The target was a BRCT domain-containing protein from Flavobacteriales, of which the sequence shown may be one domain. Its site spanned the N-terminal loop, several strands with their adjoining loops, and nearby helices. The binder was a nanobody (VHH).

Target sequence: MNSKIQGKHICFTGKMEKGDRDDMKEQAKNMGAVIQSSVSSKTDILVCGANVAHNSKNTKLKAAQKYNAQILDEDAYYKLIE

Starting nanobody: QVQLVESGGGLVQAGGSLRLSCAASGFTTSNYTDHWYRQAPGKEREWVAAIRSKNGRTHYADSVKGRFTISRDNAKNTVYLQMNSLKPEDTAVYYCNVDEFLSISRLDDYWGQGTQVTVSA

The predicted pose of the binder on its target:
Amino acid sequence: MNSKIQGKHICFTGKMEKGDRDDMKEQAKNMGAVIQSSVSSKTDILVCGANVAHNSKNTKLKAAQKYNAQILDEDAYYKLIE
Amino acid sequence: QVQLVESGGGLVQAGGSLRLSCAASGFTTSNYTDHWYRQAPGKEREWVAAIRSKNGRTHYADSVKGRFTISRDNAKNTVYLQMNSLKPEDTAVYYCNVDEFLSISRLDDYWGQGTQVTVSA
């Protein structure tokens, strides 16, 4: 499996506009990622749905910044895994 | 533009060691992830190891855990893959790969030309 997300812990937040969130999680699992329901010190990537990346009150976004997780919107996420 | 140049490949006997280097230039951010991939003849390219610039966290494919170590020298902008206890099945072209994250909505993906590693029985 030629995937840049293999072995990475990924959390999704907000409403996805480029696909269904459960389908995106299943795709990521099939590519070897570990899906997390919340952001922790183990989290490698936070994928943000529409308008989430600009919401300073989003708890998962704040945690991702704290733990230096890679924050991506949907476009960047799909580029990463293509 | 980031440019990547691998070196350190060669012929080694099983049980031996090699250290691969990937010299990088042209980064515009400090937010990137370095990877090593490999591709054996007739096989798909497979991911081997990763190291994240911002926190130094590493990840390894199960087939190399405990034998390979990825590291980075930030002063030299060089990523290393220390390969120990080499096996014939490690024979492949090894590629350096970088994702440079310019914003939450944009990343650029870079590949080196590869370096051949051959492990003889």

Residues are numbered sequentially along each chain, without an antibody numbering scheme. All structures and outcomes came from computational prediction, and none was measured in an experiment. Each trial edited the working design, meaning the best nanobody so far, and was compared with it.

## Trial 1

R57Y + D109W was predicted to bind far worse. In CDR2, Arg57 had formed a salt bridge with target Asp44 and hydrogen bonds to the target backbone at Ser41, Lys42 and Thr43. In CDR3, Asp109 had paired with target Lys4. Neither aromatic replacement could supply the missing charge, but the variant could not be placed reliably, and the two effects could not be separated.

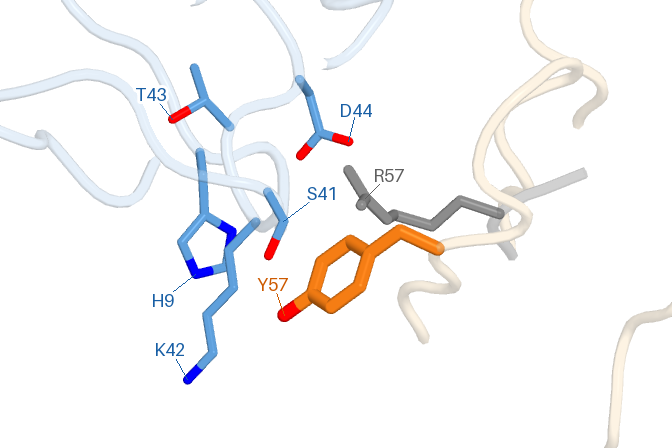
R57Y beside target His9, Ser41, Lys42, Thr43 and Asp44, with the old side chain gray, the new one orange and target residues blue. Dashes in these pictures mark polar contacts in a single prediction; the description keeps to bonds found in a majority of the models.

## Trial 2

D99Q gave a large predicted loss. Asp99 in CDR3 had rested against target Lys4 and formed a salt bridge with it. Glutamine can hydrogen-bond but carries no charge, and the variant had no dependable pose, suggesting that the charge pair helped anchor the nanobody.

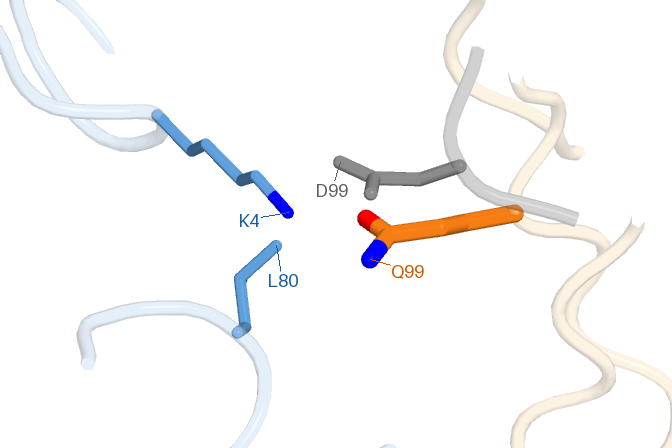
D99Q with target Lys4 and Leu80.

## Trial 3

With H59N, the nanobody was predicted to bind worse. His59 in CDR2 had hydrogen-bonded to target Asp44, whereas Asn59 only grazed target Gln6, Gly7 and Lys8. Binder Arg57 settled against Asp44 but lost its bonds to the target backbone at Ser41 and Thr43. The smaller amide probably lacked the reach to sustain this polar network.

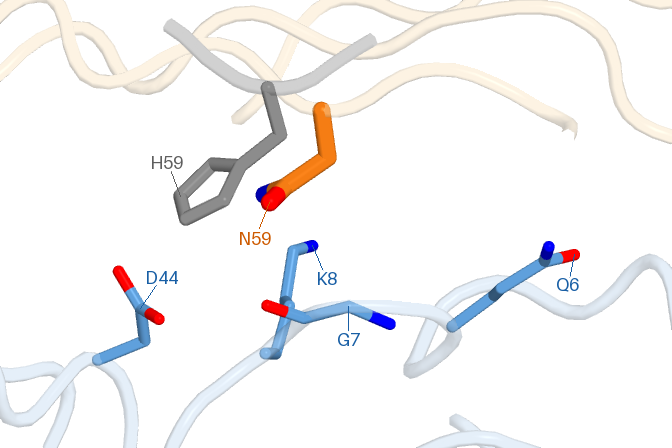
H59N near target Gln6, Gly7, Lys8 and Asp44.

## Trial 4

D109N led to a large predicted loss. It removed the CDR3 charge that had paired with target Lys4, and no reliable complex emerged. Because asparagine is almost the same size as aspartate, the result pointed to a need for a second acid beside this lysine.

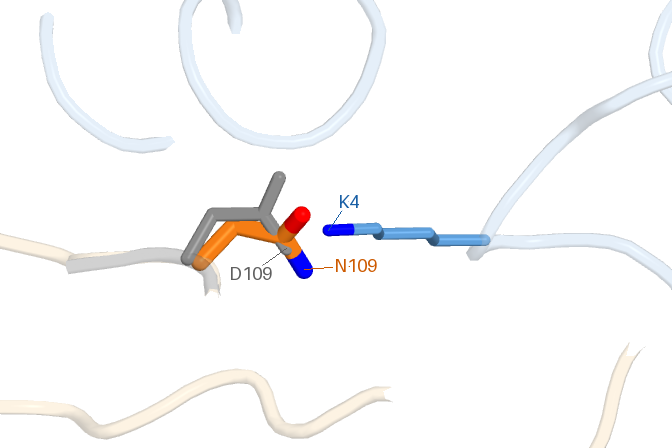
D109N and target Lys4, with the variant laid onto the earlier design's pose.

## Trial 5

S105G was predicted to bind worse. Ser105 in CDR3 had lightly touched target Asp73 and Ala76, and glycine brushed only Asp73. Elsewhere, binder Trp47 gained a backbone hydrogen bond to target Asn2, while binder Asn31 lost its bond to target Gln70. The local contacts explained little, although glycine may have loosened the loop.

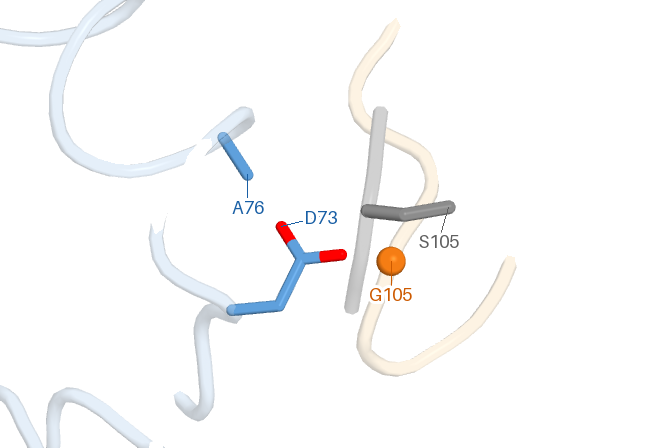
S105G beside target Asp73 and Ala76.

## Trial 6

D99E + L107A produced a predicted loss. Within CDR3, Glu99 preserved the packing and salt bridge with target Lys4. Leu107, however, had lain against Lys79 and Leu80 on the target's C-terminal helix, and alanine scarcely reached Lys79. Hydrogen bonds from binder Asn31 and Arg57 to target Gln70 and Thr43, respectively, also disappeared. Reduced nonpolar contact was a plausible cause, though neither edit was tested alone.

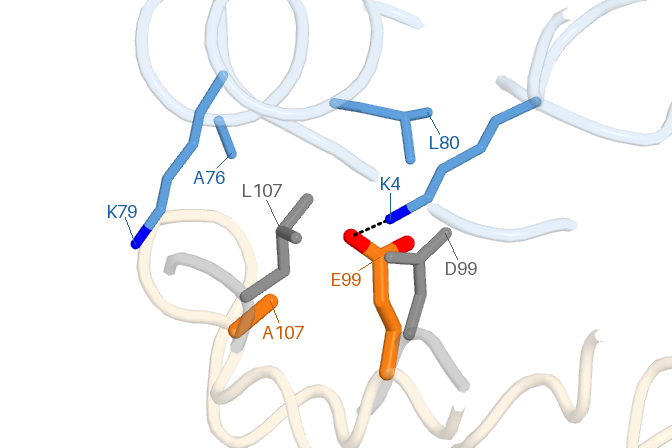
D99E + L107A with target Lys4, Ala76, Lys79 and Leu80.

## Trial 7

For T33P + L107I, the predicted loss was large. Thr33 in CDR1 had only skimmed target Lys8, while Leu107 in CDR3 had covered target Lys79 and Leu80. Proline restricts the backbone and isoleucine branches close to it, so either might have distorted its loop. The modelled complex was too uncertain to distinguish these possibilities.

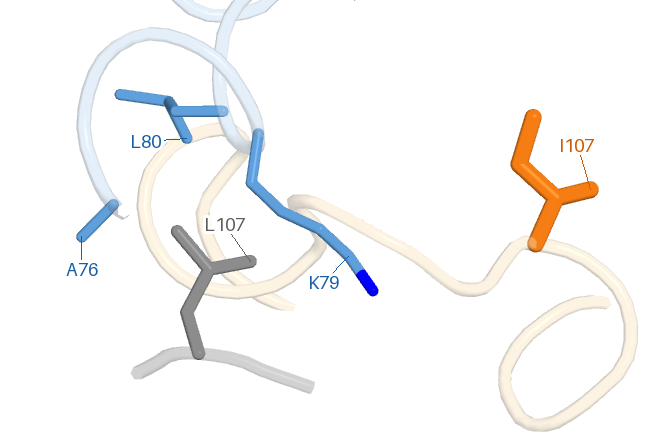
L107I near target Ala76, Lys79 and Leu80, with the variant superimposed on the earlier design's pose.

## Trial 8

The I104K variant was predicted to bind worse. Ile104 in CDR3 had nestled against target Ala53, Ile71 and Leu72. Lysine retained the main-chain hydrogen bond with target Asp73 but packed only against Ile71. A flexible, charged side chain appeared less suited to this hydrophobic patch.

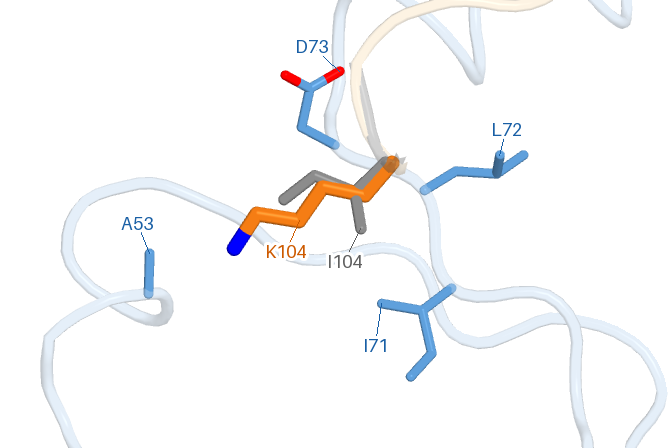
I104K among target Ala53, Ile71, Leu72 and Asp73.

## Trial 9

D109E gave a predicted gain and entered the working design. Both the old and the new CDR3 residue formed a salt bridge with target Lys4, so the type of contact did not explain the difference. Glutamate's extra methylene may have let the same charge meet the lysine in a more relaxed geometry.

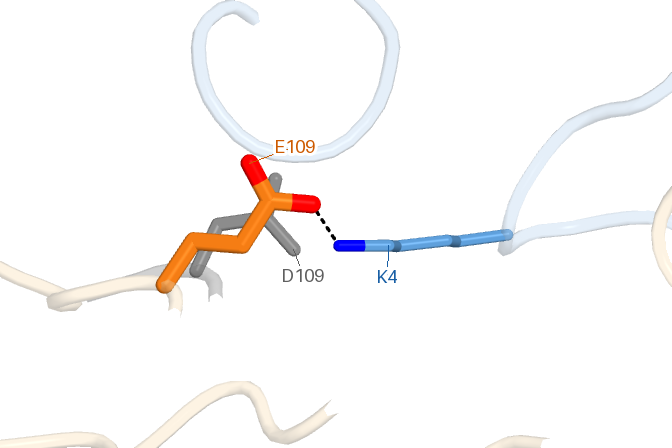
D109E beside target Lys4.

## Trial 10

T33L + R52F was predicted to bind better, and both edits were carried forward. In CDR2, Arg52 had hydrogen-bonded to target Gln70 and the backbone of Asn68 and Ala69. Phe52 gave up those bonds, stayed against Gln70 and extended its packing to target Lys8, Asp44 and Ile45. In CDR1, Leu33 remained peripheral, as threonine had been, grazing target Lys4, Lys8 and Leu80.

Binder His35 gained a hydrogen bond to target Lys8, and binder Asn55 gained one to the backbone of target Asn68, although binder Ile104 lost some packing. The ring probably suited Ile45 and the neighboring aliphatic stems while removing a positive charge near Lys8, but this trial alone could not divide the credit.

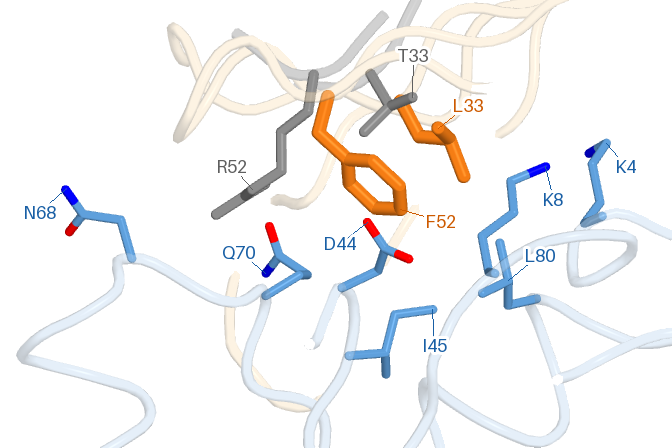
T33L + R52F with target Lys4, Lys8, Asp44, Ile45, Asn68, Gln70 and Leu80.

## Trial 11

H59Y resulted in a predicted loss. In CDR2, tyrosine kept histidine's contacts with target Lys8 and Asp44, but exchanged a hydrogen bond to the backbone of target Gly7 for packing there and a bond to target His9. Binder Asn55 also switched from target Asn68 to Asp44. Taken with H59N, this suggested that histidine's size and bonding geometry fitted better than a smaller or larger substitute.

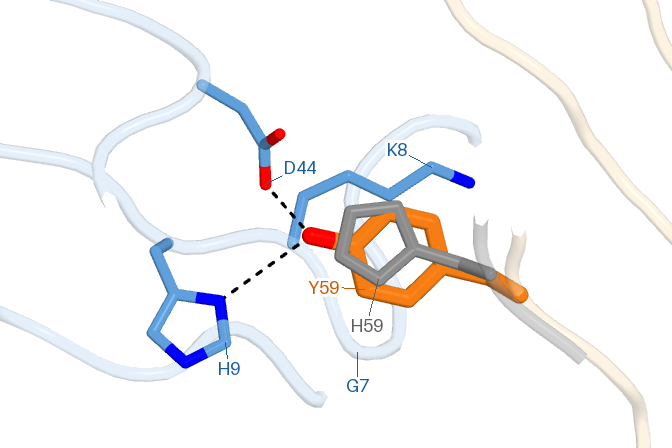
H59Y near target Gly7, Lys8, His9 and Asp44.

## Trial 12

N31V was predicted to bind much worse. Asn31 in CDR1 had hydrogen-bonded to target Gln70, which the nonpolar valine hardly touched. Despite some new contacts elsewhere, binder His35 lost its bond to target Lys8, and binder Phe52 its packing with target Ile45. The amide may therefore have helped align the surrounding interface.

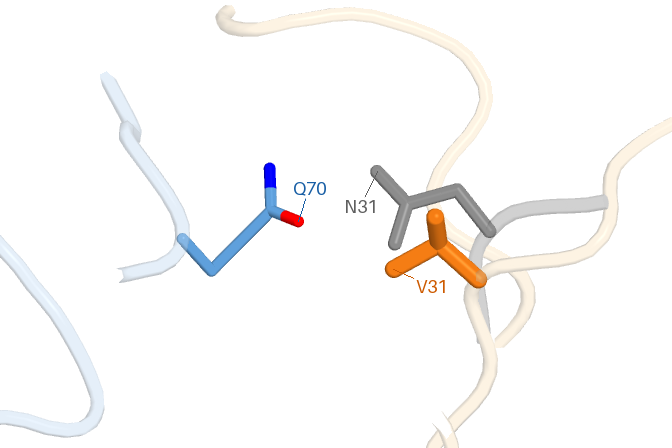
N31V beside target Gln70.

## Trial 13

R57E + F101R brought a large predicted loss. Glu57 put a negative charge where CDR2 had paired with target Asp44, and Arg101 put a positive one where a CDR3 ring had lain on target Gln70 and Leu72. Either mismatch could have been responsible, and there was no trustworthy pose to examine.

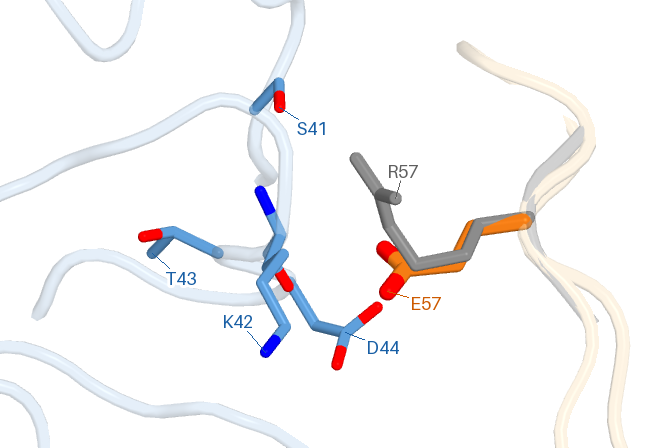
R57E near target Ser41, Lys42, Thr43 and Asp44, with the variant overlaid on the earlier design's pose.

## Trial 14

N55H left predicted binding essentially unchanged and was not adopted. Asn55 in CDR2 had hydrogen-bonded to the backbone of target Asn68. Histidine instead bonded to target Asp44 and leaned on both residues, apparently an even exchange of polar contacts.

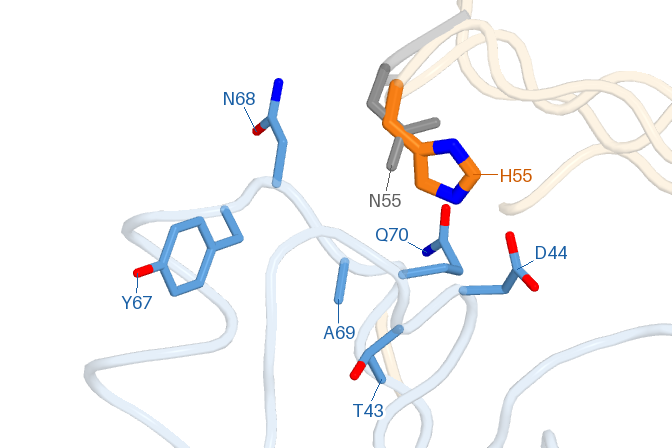
N55H with target Thr43, Asp44, Tyr67, Asn68, Ala69 and Gln70.

## Trial 15

With D99N + S105N, the design was predicted to bind far worse. In CDR3, Asn99 lost the salt bridge to target Lys4 and the packing with target Leu80, while Asn105 lacked the hydrogen bond that serine by then made to target Asp73. Binder Asn97 also lost its bond to Lys4. The result echoed D99Q in implicating the missing charge, although S105N may have contributed.

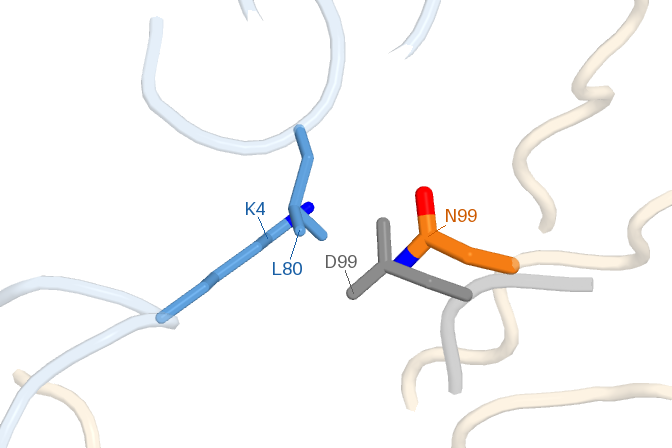
D99N beside target Lys4 and Leu80.

## Trial 16

F101Y gave a predicted loss. Tyrosine lay against target Gln70 and Leu72 just as the CDR3 phenylalanine had, and binder Leu33 gained packing with target Lys8, so the contacts did not account for the outcome. Partial burial of the added hydroxyl was one possible cost.

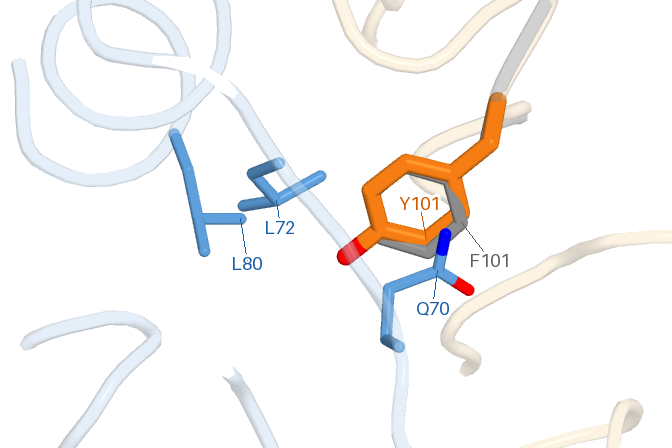
F101Y with target Gln70, Leu72 and Leu80.

## Trial 17

F101R on its own was predicted to bind far worse. The CDR3 packing against target Gln70 and Leu72 gave way to hydrogen bonds with Gln70 and the backbone of target Ile71. The nanobody shifted, and its His35, Lys54 and Asn55 lost contacts. Polar bonds seemed a poor substitute for a ring covering this surface.

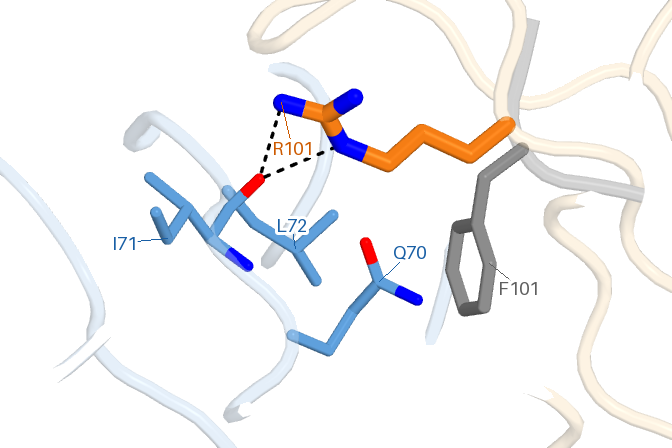
F101R near target Gln70, Ile71 and Leu72.

## Trial 18

The reversion F52R caused a large predicted loss. Arginine restored CDR2 hydrogen bonds to target Gln70 and the Asn68 backbone, but surrendered packing with target Lys8, Asp44 and Ile45. The bond from binder His35 to Lys8 also vanished. Because binder Leu33 stayed in place, this trial isolated the advantage of Phe52 in that background, while leaving the value of T33L unresolved.

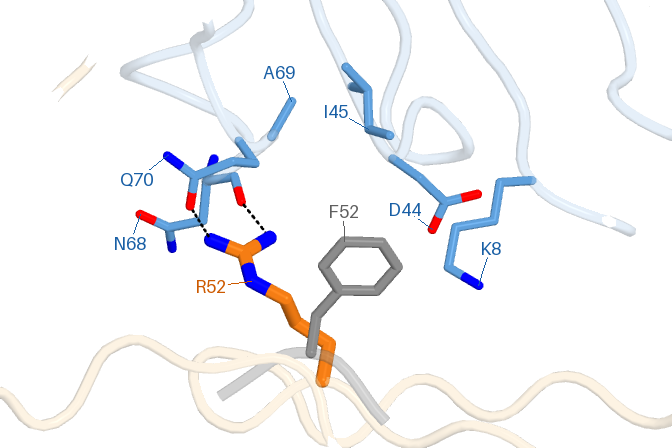
F52R among target Lys8, Asp44, Ile45, Asn68, Ala69 and Gln70.

## Trial 19

A50P + F101L was predicted to bind much worse. In CDR2, Pro50 pressed against target Lys8, which alanine had only brushed. In CDR3, Leu101 still met target Gln70 and Leu72, while binder Asp99 lost its packing with target Leu80. These modest changes did not explain so large an effect, which could have reflected backbone strain from proline, removal of the ring, or both.

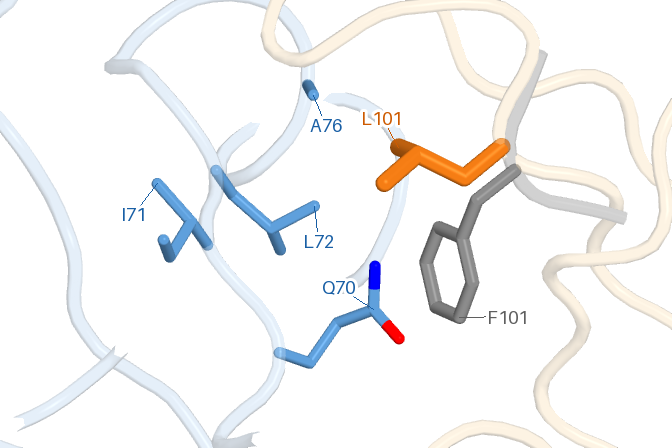
F101L with target Gln70, Ile71, Leu72 and Ala76.

## Final design

The best design carried T33L + R52F + D109E. It was predicted to bind far better than the starting nanobody, and its interface was modelled with confidence.

Final sequence: QVQLVESGGGLVQAGGSLRLSCAASGFTTSNYLDHWYRQAPGKEREWVAAIFSKNGRTHYADSVKGRFTISRDNAKNTVYLQMNSLKPEDTAVYYCNVDEFLSISRLDEYWGQGTQVTVSA

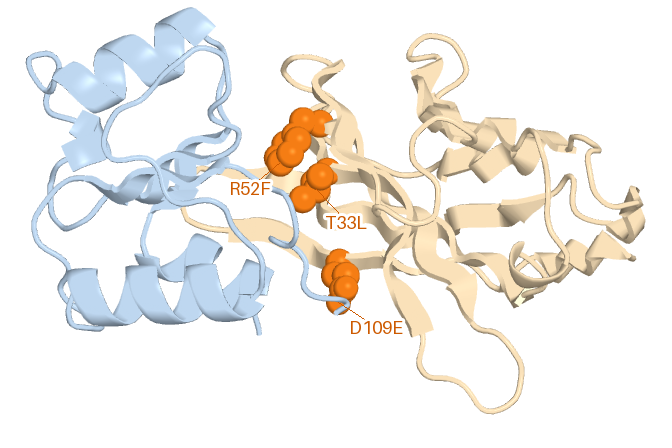
The whole final complex, with the target pale blue, the binder pale orange and the side chains that differ from the start as orange spheres.

## What the predictions favored

Around target Lys4, the predictions favored two binder acids, Asp99 and Glu109, with glutamate preferred to aspartate at 109. Around target Asp44, they favored the positive charge of binder Arg57 and the hydrogen bonding of binder His59. Binder Asn31 supplied a polar partner for target Gln70.

The favored packing came from nonpolar binder side chains: Phe52 against target Ile45 and Lys8, Phe101 over target Gln70 and Leu72, Ile104 on target Ile71, and Leu107 along the target's C-terminal helix. Serine was preferred to glycine at binder position 105, whereas position 55 accepted asparagine or histidine.

The predictions argued against neutralizing either acid, replacing Asn31 with a nonpolar residue, resizing His59, adding a hydroxyl at 101, or placing a positive charge at 52, 101 or 104. Proline at 33 or 50 and replacements of Leu107 also warranted caution, although each was tried only alongside another edit.